Q: How does a nanobody hold a surface that is greasy in some places and charged or polar in others? The target is an AsnC family protein from Saccharopolyspora, and the sequence shown may be only one domain of it.
Target: MGLQALIGVFAAAGTTREALTALLTEQEEIARAWTTAGSADALALIHARDSDHLEQIILRLQRTKAVVHTRTQILLTELVSRG
Starting nanobody: QVQLQESGGGLVMTGGSLRLSCAVSGRTSSIKIIAWFRQAPGKEREFVSGMHWIDGTTYSADSVKDRFTISRDKTKNTVYLQMNSLKPEDTAVYYCAASSISIDNPSSWENFIMYWGQGTQVTVSS

Modelled complex:
């Protein structure tokens, strides 16, 4: 039920892995998060009740000083589930 | 908290051009995407062209991508839609729209639009 999304987090220059981990850990809606070899500094999997909740989560992250911006992919139909 | 004001609509002959403007005011630093949508009489509103604010990446619907160009004036908080080679099927009310969150795929943007302008009428005559 609800929405799943992947939030790409782009952190301010000089943000340490520890600071990024602490910031992401504070967000209860984040189920898992990774650093990436891609463009974002972190990719966070989140669960939201609905689009209004997703908006609130994203805006909360964007207000954090260490976060320069975010980019979100909404996960729609699950095509494969194993395990 | 964010206000959008469209201008530049009007009547134009087939093959002509118009440039629409969207003046953005209020909490402009919160804008992450901005887009043009349009709605013709009896049809559903549809995405026309849009932009990710931070990196300037643009998108256009297939029906307009060779004819319409979205751009911005970085100093004036104004976004433009240059519409060339206009056709009667381009007749619609055009809306400027914005969101404070950045969603990658434009097909989802309408569901997350937080701010809508009043609309400006574009009429393309034969």
């Amino acid at each position: 039920m609800g929405l799943q999304a992947l939030i790409g987090v782009f952190a301010a220059a000089g943000t340490t892995r520890e600071a990024l981990t602490a910031l992401l850990t504070e967000q209860e809606e984040i189920a898992r998060a990774w650093t990436t070899a891609g463009s974002a500094d972190a990719l966070a999997l989140i669960h939201a009740r609905d689009s209004d909740h997703l908006e609130q989560i994203i805006l909360r992250l964007q207000r954090t000083k260490a976060v320069v911006h975010t980019r979100t992919q909404i996960l729609l139909t699950e095509l494969v589930s194993r395990g | 908290q964010v206000q959008l004001q469209e201008s530049g609509g009007g009547l134009v002959m087939t093959g002509g051009s118009l440039r629409l403007s969207c003046a953005v005011s209020g909490r402009t630093s919160s804008i992450k995407i901005i887009a043009w949508f349009r709605q013709a009489p009896g049809k559903e509103r549809e995405f026309v062209s849009g932009m990710h604010w931070i990196d300037g990446t643009t998108y256009s619907a297939d029906s307009v991508k060779d004819r319409f160009t979205i751009s911005r004036d970085k100093t004036k908080n104004t976004v433009y839609l240059q519409m060339n080679s206009l056709k009667p099927e381009d007749t619609a009310v055009y809306y400027c729209a914005a969101s404070s969150i950045s969603i990658d795929n434009p097909s989802s943007w309408e569901n997350f639009i937080m701010y809508w302008g009043q609309g400006t009428q574009v009429t393309v005559s034969s």

A: The site pairs two surfaces. One is helical: L54, I58 and L59 are greasy, D52 and E55 are acidic, and S51 and Q62 are polar. The other is a strand running from H69 to I74, with L76 in the loop beyond. A binder has to cover the greasy parts without stranding the charged ones. All structures and binding effects discussed here are computed by a structure prediction model that judges the interface; none is measured.

Q: Start with S102→I in CDR3. The model places the starting nanobody too uncertainly to say what S102 touches. Does this change reduce the binder's predicted affinity?

A: No, the prediction leaves it about the same, so the baseline stays as it is. I102 has no dependable contacts either. A greasier side chain here is not enough to settle the placement, and the contacts cannot say why.

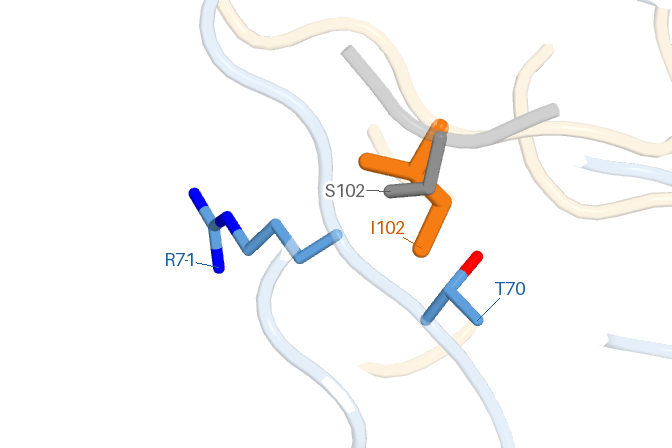
S102→I near target residues T70 and R71, with the old side chain gray, the new one orange and the target's residues blue. In every panel, a dashed line is a polar contact in that particular model; the description keeps to bonds found in a majority of the models.

Q: The next candidate joins two CDR3 changes, D104→M and S108→F. Neither old residue has a contact we can trust. My colleague thinks it binds more poorly than the baseline. Is that so?

A: No, it is predicted to bind more strongly, and it becomes the baseline. M104 now lies against R71, T72 and Q73 of the target, and its backbone hydrogen-bonds with that of T72. F108 covers I74 and L76. Probably the two larger, uncharged side chains suit this strand better, but the pair doesn't show how much each contributes.

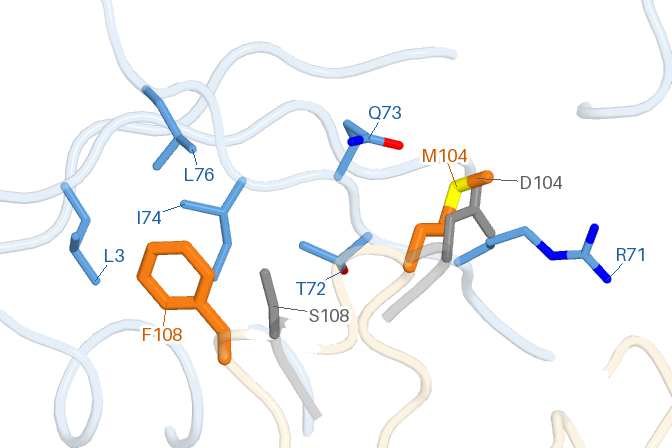
D104→M and S108→F, with target residues L3, R71, T72, Q73, I74 and L76.

Q: Now K32→S in CDR1. K32 only grazes the target's H69. I need a binder at least as good as the baseline; does this one clear the bar?

A: No, it falls far short in the prediction, and the baseline is kept. The model loses its firm placement of the binder, so S32 has no contacts to report. So slight a touch on H69 doesn't explain so large a loss.

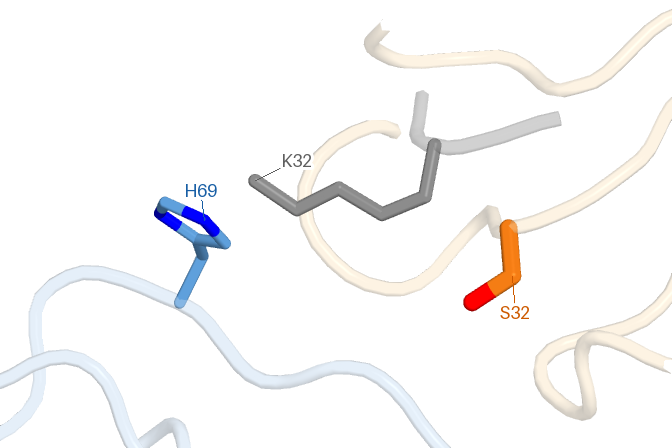
K32→S, with target residue H69.

Q: Take I103→N in CDR3. I103 sits against T72 and I74. Does the candidate show enhanced predicted affinity?

A: No, it is sharply diminished, and the baseline stands. N103 has no reliable placement. The likely reason is polarity: asparagine is a poor replacement for a greasy side chain resting against I74.

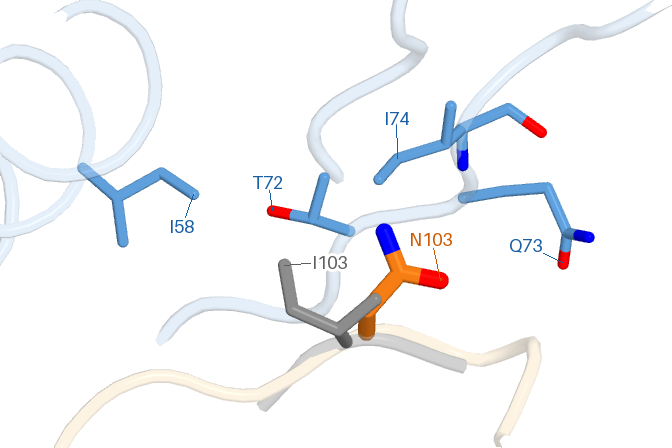
I103→N laid onto the earlier design's pose, with target residues I58, T72, Q73 and I74.

Q: F112→Y, also in CDR3, adds just a hydroxyl. F112 touches S51, L54, E55 and I74. Is the change enhancing, reducing or neutral?

A: Affinity-reducing, by the prediction, though not among the largest losses. The baseline is unchanged. Y112 has no contacts that can be read with confidence. Perhaps the added polar group is unwelcome beside L54 and I74.

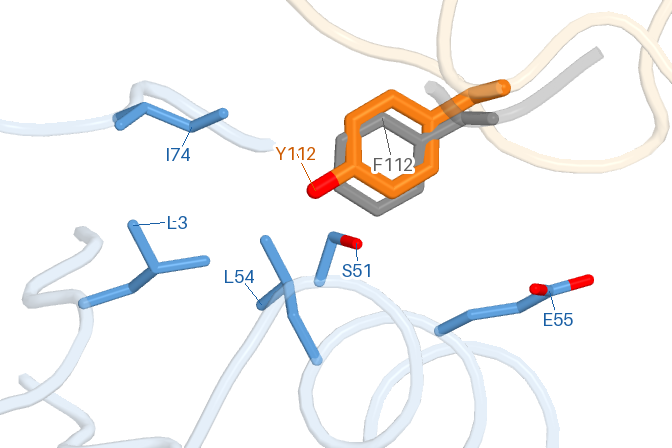
F112→Y, with target residues L3, S51, L54, E55 and I74.

Q: Back to position 103, with I103→L. Leucine is as greasy as isoleucine and the same size, and the old contacts are again T72 and I74. Does this reduce the predicted affinity?

A: Yes, and by a wide margin, so I103 stays. The model finds no dependable placement for L103. Since greasiness and size are matched, the side chain's branching may matter here.

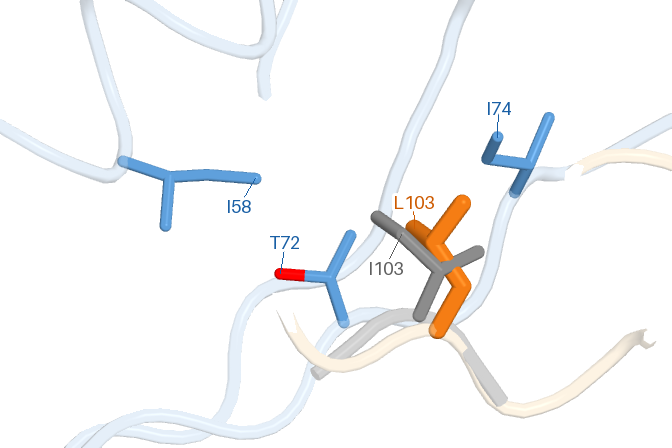
I103→L laid onto the earlier design's pose, with target residues I58, T72 and I74.

Q: Another pair: S100→W and F108→V. S100 hydrogen-bonds to Q62 through its backbone, and F108 covers I74 and L76. My colleague expects poorer binding than the baseline. Do you agree?

A: Yes, the prediction is far poorer, and neither change is kept. Neither new residue has a trustworthy contact. Valine is smaller than phenylalanine and may cover less of I74 and L76, but tryptophan arrives with it, so the blame can't be divided.

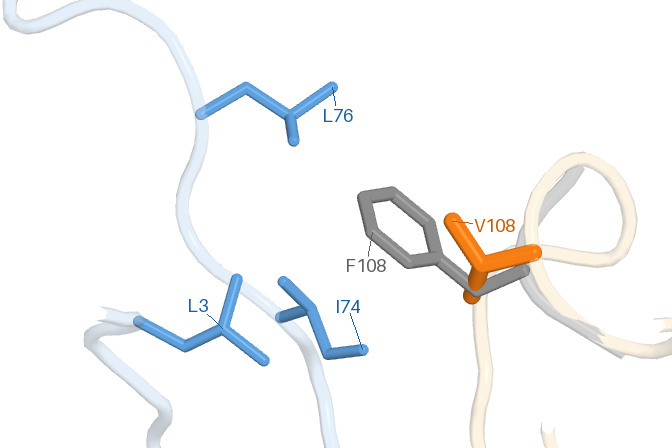
F108→V laid onto the earlier design's pose, with target residues L3, I74 and L76.

Q: What about I101→L with F108→Q? I101 rests on E55, I58 and L59, and F108 on I74 and L76. Does that match the baseline?

A: No, it is predicted to fall far short, and the baseline holds. Contacts at both positions become unreadable. Polar glutamine is an unlikely partner for I74 and L76, though the leucine could share the fault.

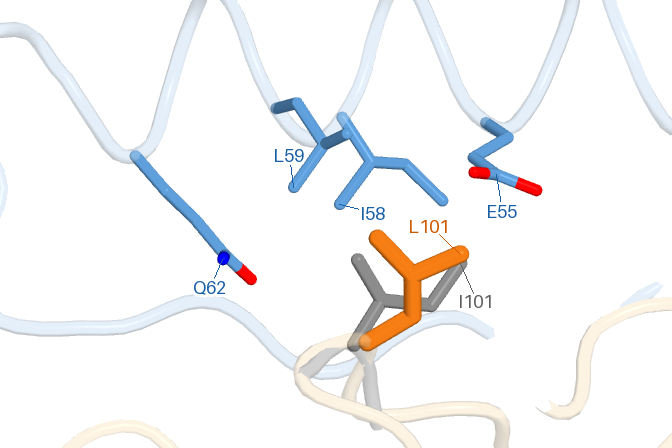
I101→L laid onto the earlier design's pose, with target residues E55, I58, L59 and Q62.

Q: Next, S102→L with M114→R. S102 pairs backbone to backbone with T72, while M114 lies against E55 and L59. Is predicted affinity enhanced?

A: Yes, enhanced, and both changes join the baseline. L102 keeps the backbone bond and adds contact with R71. R114 forms a salt bridge with D52 and E55 and still rests on E55. A positive charge facing two acids is a plausible source of the gain, but the candidate doesn't separate the two changes.

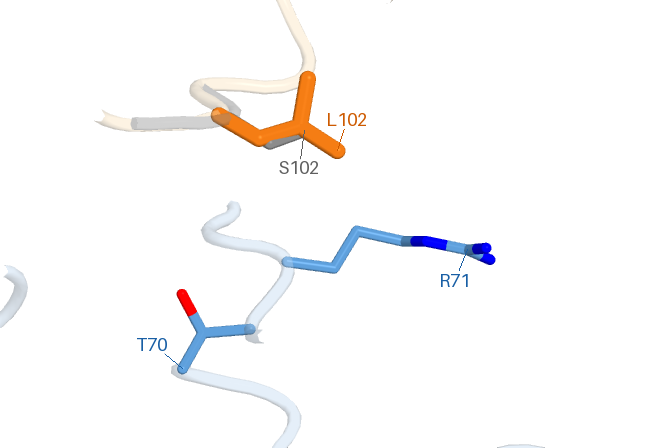
S102→L, with target residues T70 and R71.

Q: In CDR2, I54→V trims a side chain that has no lasting contact with the target. How do you classify it?

A: Neutral: predicted binding is about the same, and I54 is retained. V54 has no lasting contact either, which fits so small a change between two greasy residues.

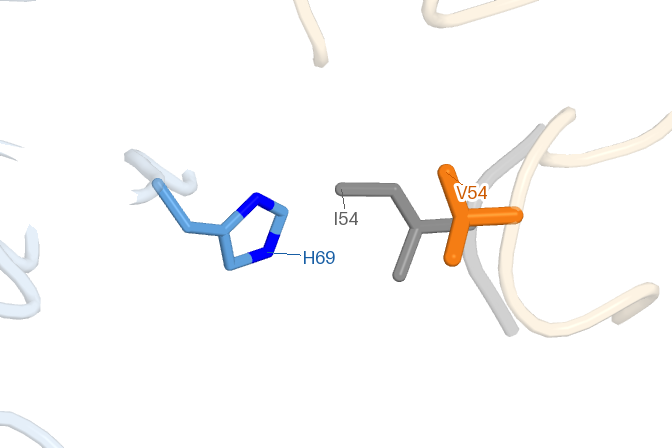
I54→V, with target residue H69.

Q: Now M104→Y. M104 touches R71, T72 and Q73 and shares a backbone hydrogen bond with T72. Does tyrosine reduce predicted affinity?

A: Yes, it does, so M104 remains. Y104 keeps the backbone bond and gains a hydrogen bond to R71, yet it no longer rests against T72. The rigid aromatic ring may simply fit less well than flexible methionine, and the extra bond doesn't make up for it.

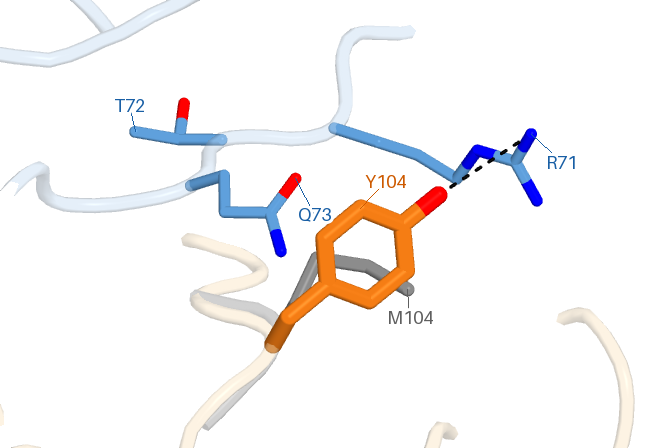
M104→Y, with target residues R71, T72 and Q73.

Q: Position 100 again, this time S100→R alone. S100 offers only its backbone bond to Q62. My colleague predicts weaker binding than the baseline. Is that fair?

A: No, the prediction is stronger binding, and R100 enters the baseline. It keeps the backbone bond to Q62, forms a salt bridge with E55 and lies against L59. Opposite charges probably account for much of the gain, and here no second change clouds the reading.

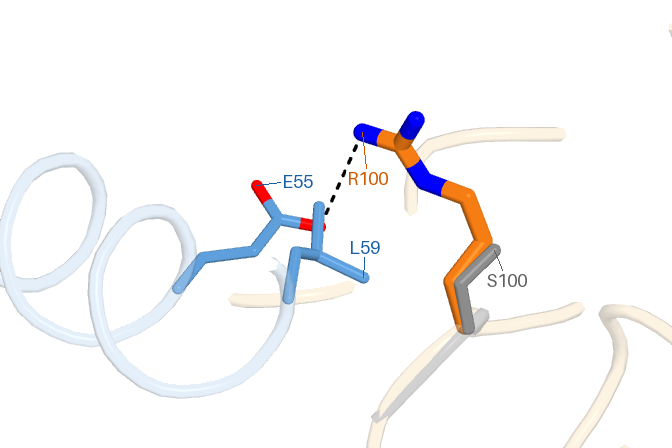
S100→R, with target residues E55 and L59.

Q: Suppose R100→I comes with L102→G. R100 has the contacts you just gave; L102 touches R71 and bonds to T72 through its backbone. Is the result at least as good?

A: No, it is predicted to be far worse, and the baseline is untouched. No contact survives that can be trusted. Isoleucine cannot pair with E55 and glycine has no side chain to cover R71, but which loss weighs more is unknown.

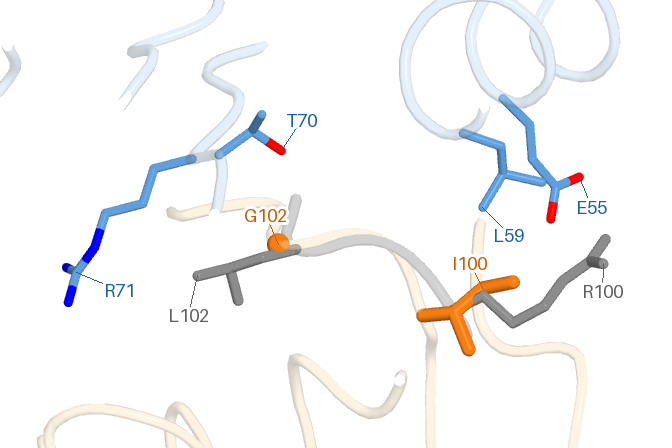
R100→I and L102→G, with target residues E55, L59, T70 and R71.

Q: Try F108→I by itself, then. F108 covers I74 and L76. Is predicted affinity enhanced?

A: No, it is diminished, and F108 stays. I108 still reaches I74 but not L76, and the neighbouring F112 loses its own contact with I74. Isoleucine is greasy but smaller and not aromatic, so it probably covers less.

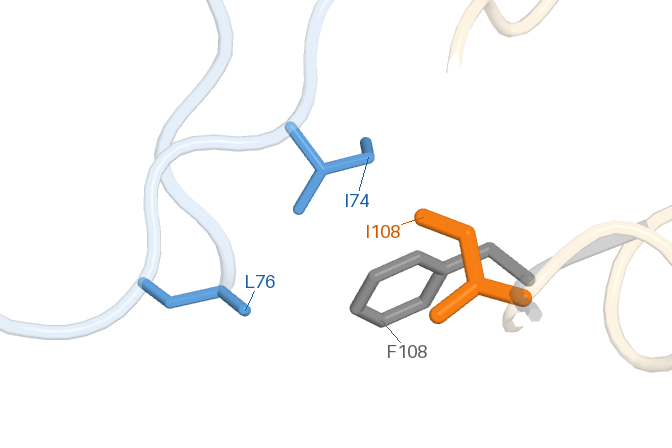
F108→I, with target residues I74 and L76.

Q: And R114→L alone? R114 holds its salt bridge with D52 and E55. Enhancing, reducing or neutral?

A: Strongly affinity-reducing in the prediction, so R114 is kept. L114 has no lasting contact with the target. Leucine has no charge to offer the two acids, which is the likely reason.

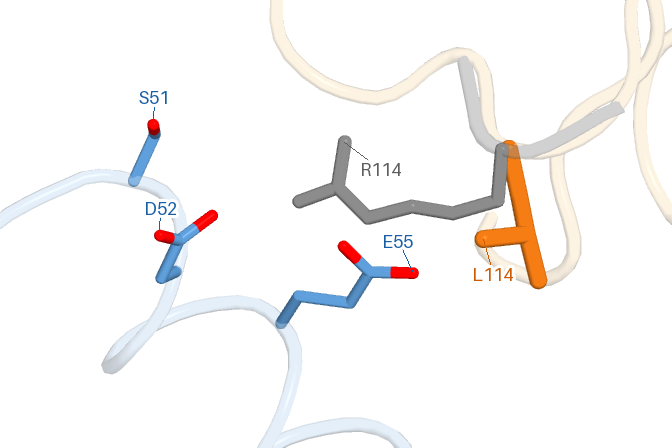
R114→L, with target residues S51, D52 and E55.

Q: One more pair at 100 and 102: R100→V and L102→F. R100 bridges to E55, rests on L59 and bonds to Q62; L102 touches R71 and bonds to T72. Does this reduce predicted affinity?

A: Yes, greatly, and the baseline keeps both residues. F102 retains the contacts of L102, while V100 keeps only the backbone bond to Q62. That points towards the lost salt bridge, though the pairing prevents proof.

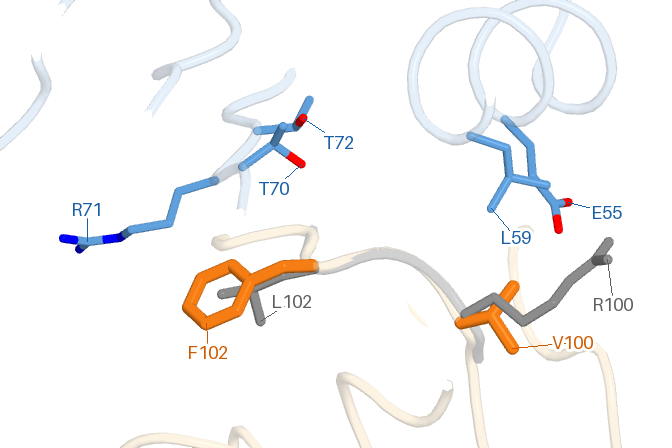
R100→V and L102→F, with target residues E55, L59, T70, R71 and T72.

Q: In CDR2, H52→F replaces a residue with no lasting contact to the target. My colleague expects poorer binding. Is that your reading?

A: No, it is predicted to bind more strongly, and F52 is adopted. Yet F52 makes no lasting contact either, so the contacts leave the gain unexplained.

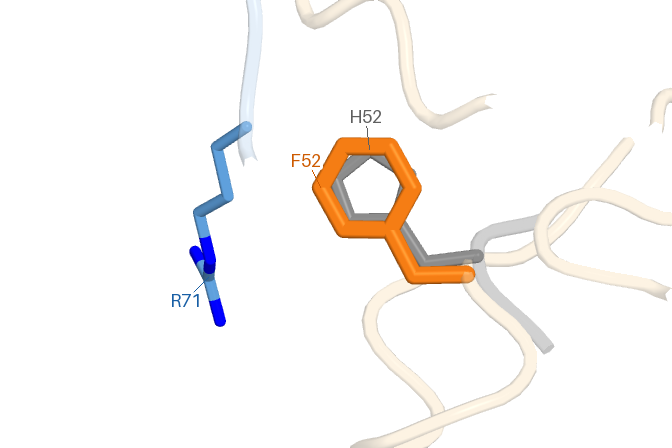
H52→F, with target residue R71.

Q: Which design is the overall best?

A: The one carrying F52, R100, L102, M104, F108 and R114. It is predicted to bind far more strongly than the start, with a confidently modelled interface.
Final nanobody: QVQLQESGGGLVMTGGSLRLSCAVSGRTSSIKIIAWFRQAPGKEREFVSGMFWIDGTTYSADSVKDRFTISRDKTKNTVYLQMNSLKPEDTAVYYCAASRILIMNPSFWENFIRYWGQGTQVTVSS

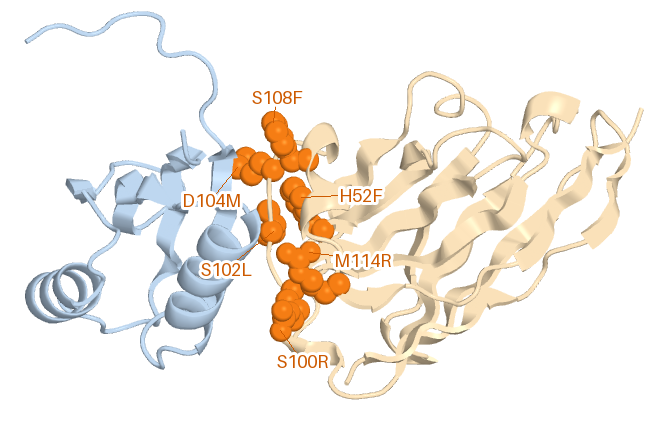
The whole final complex, target pale blue and binder pale orange, with side chains that differ from the start as orange spheres.

Q: So what does this target want from a binder?

A: The predictions favor a CDR3 that carries most of the interface. Facing the acids D52 and E55, they favor arginine at 100 and 114; greasy replacements at either fare badly, though those at 100 were only tried in pairs. Against I74 and its neighbours, they favor I103, F108 and F112. Avoid asparagine or even leucine at 103, a smaller greasy residue at 108, and tyrosine at 112. Along the strand, M104 is preferred to tyrosine, and L102 looks suitable but is never isolated. I101 covers E55, I58 and L59, and its one replacement came with another change. Outside CDR3, keep K32 and F52, although contacts explain neither. I54 touches H69 in the final model, but valine there seemed equally acceptable in an earlier baseline.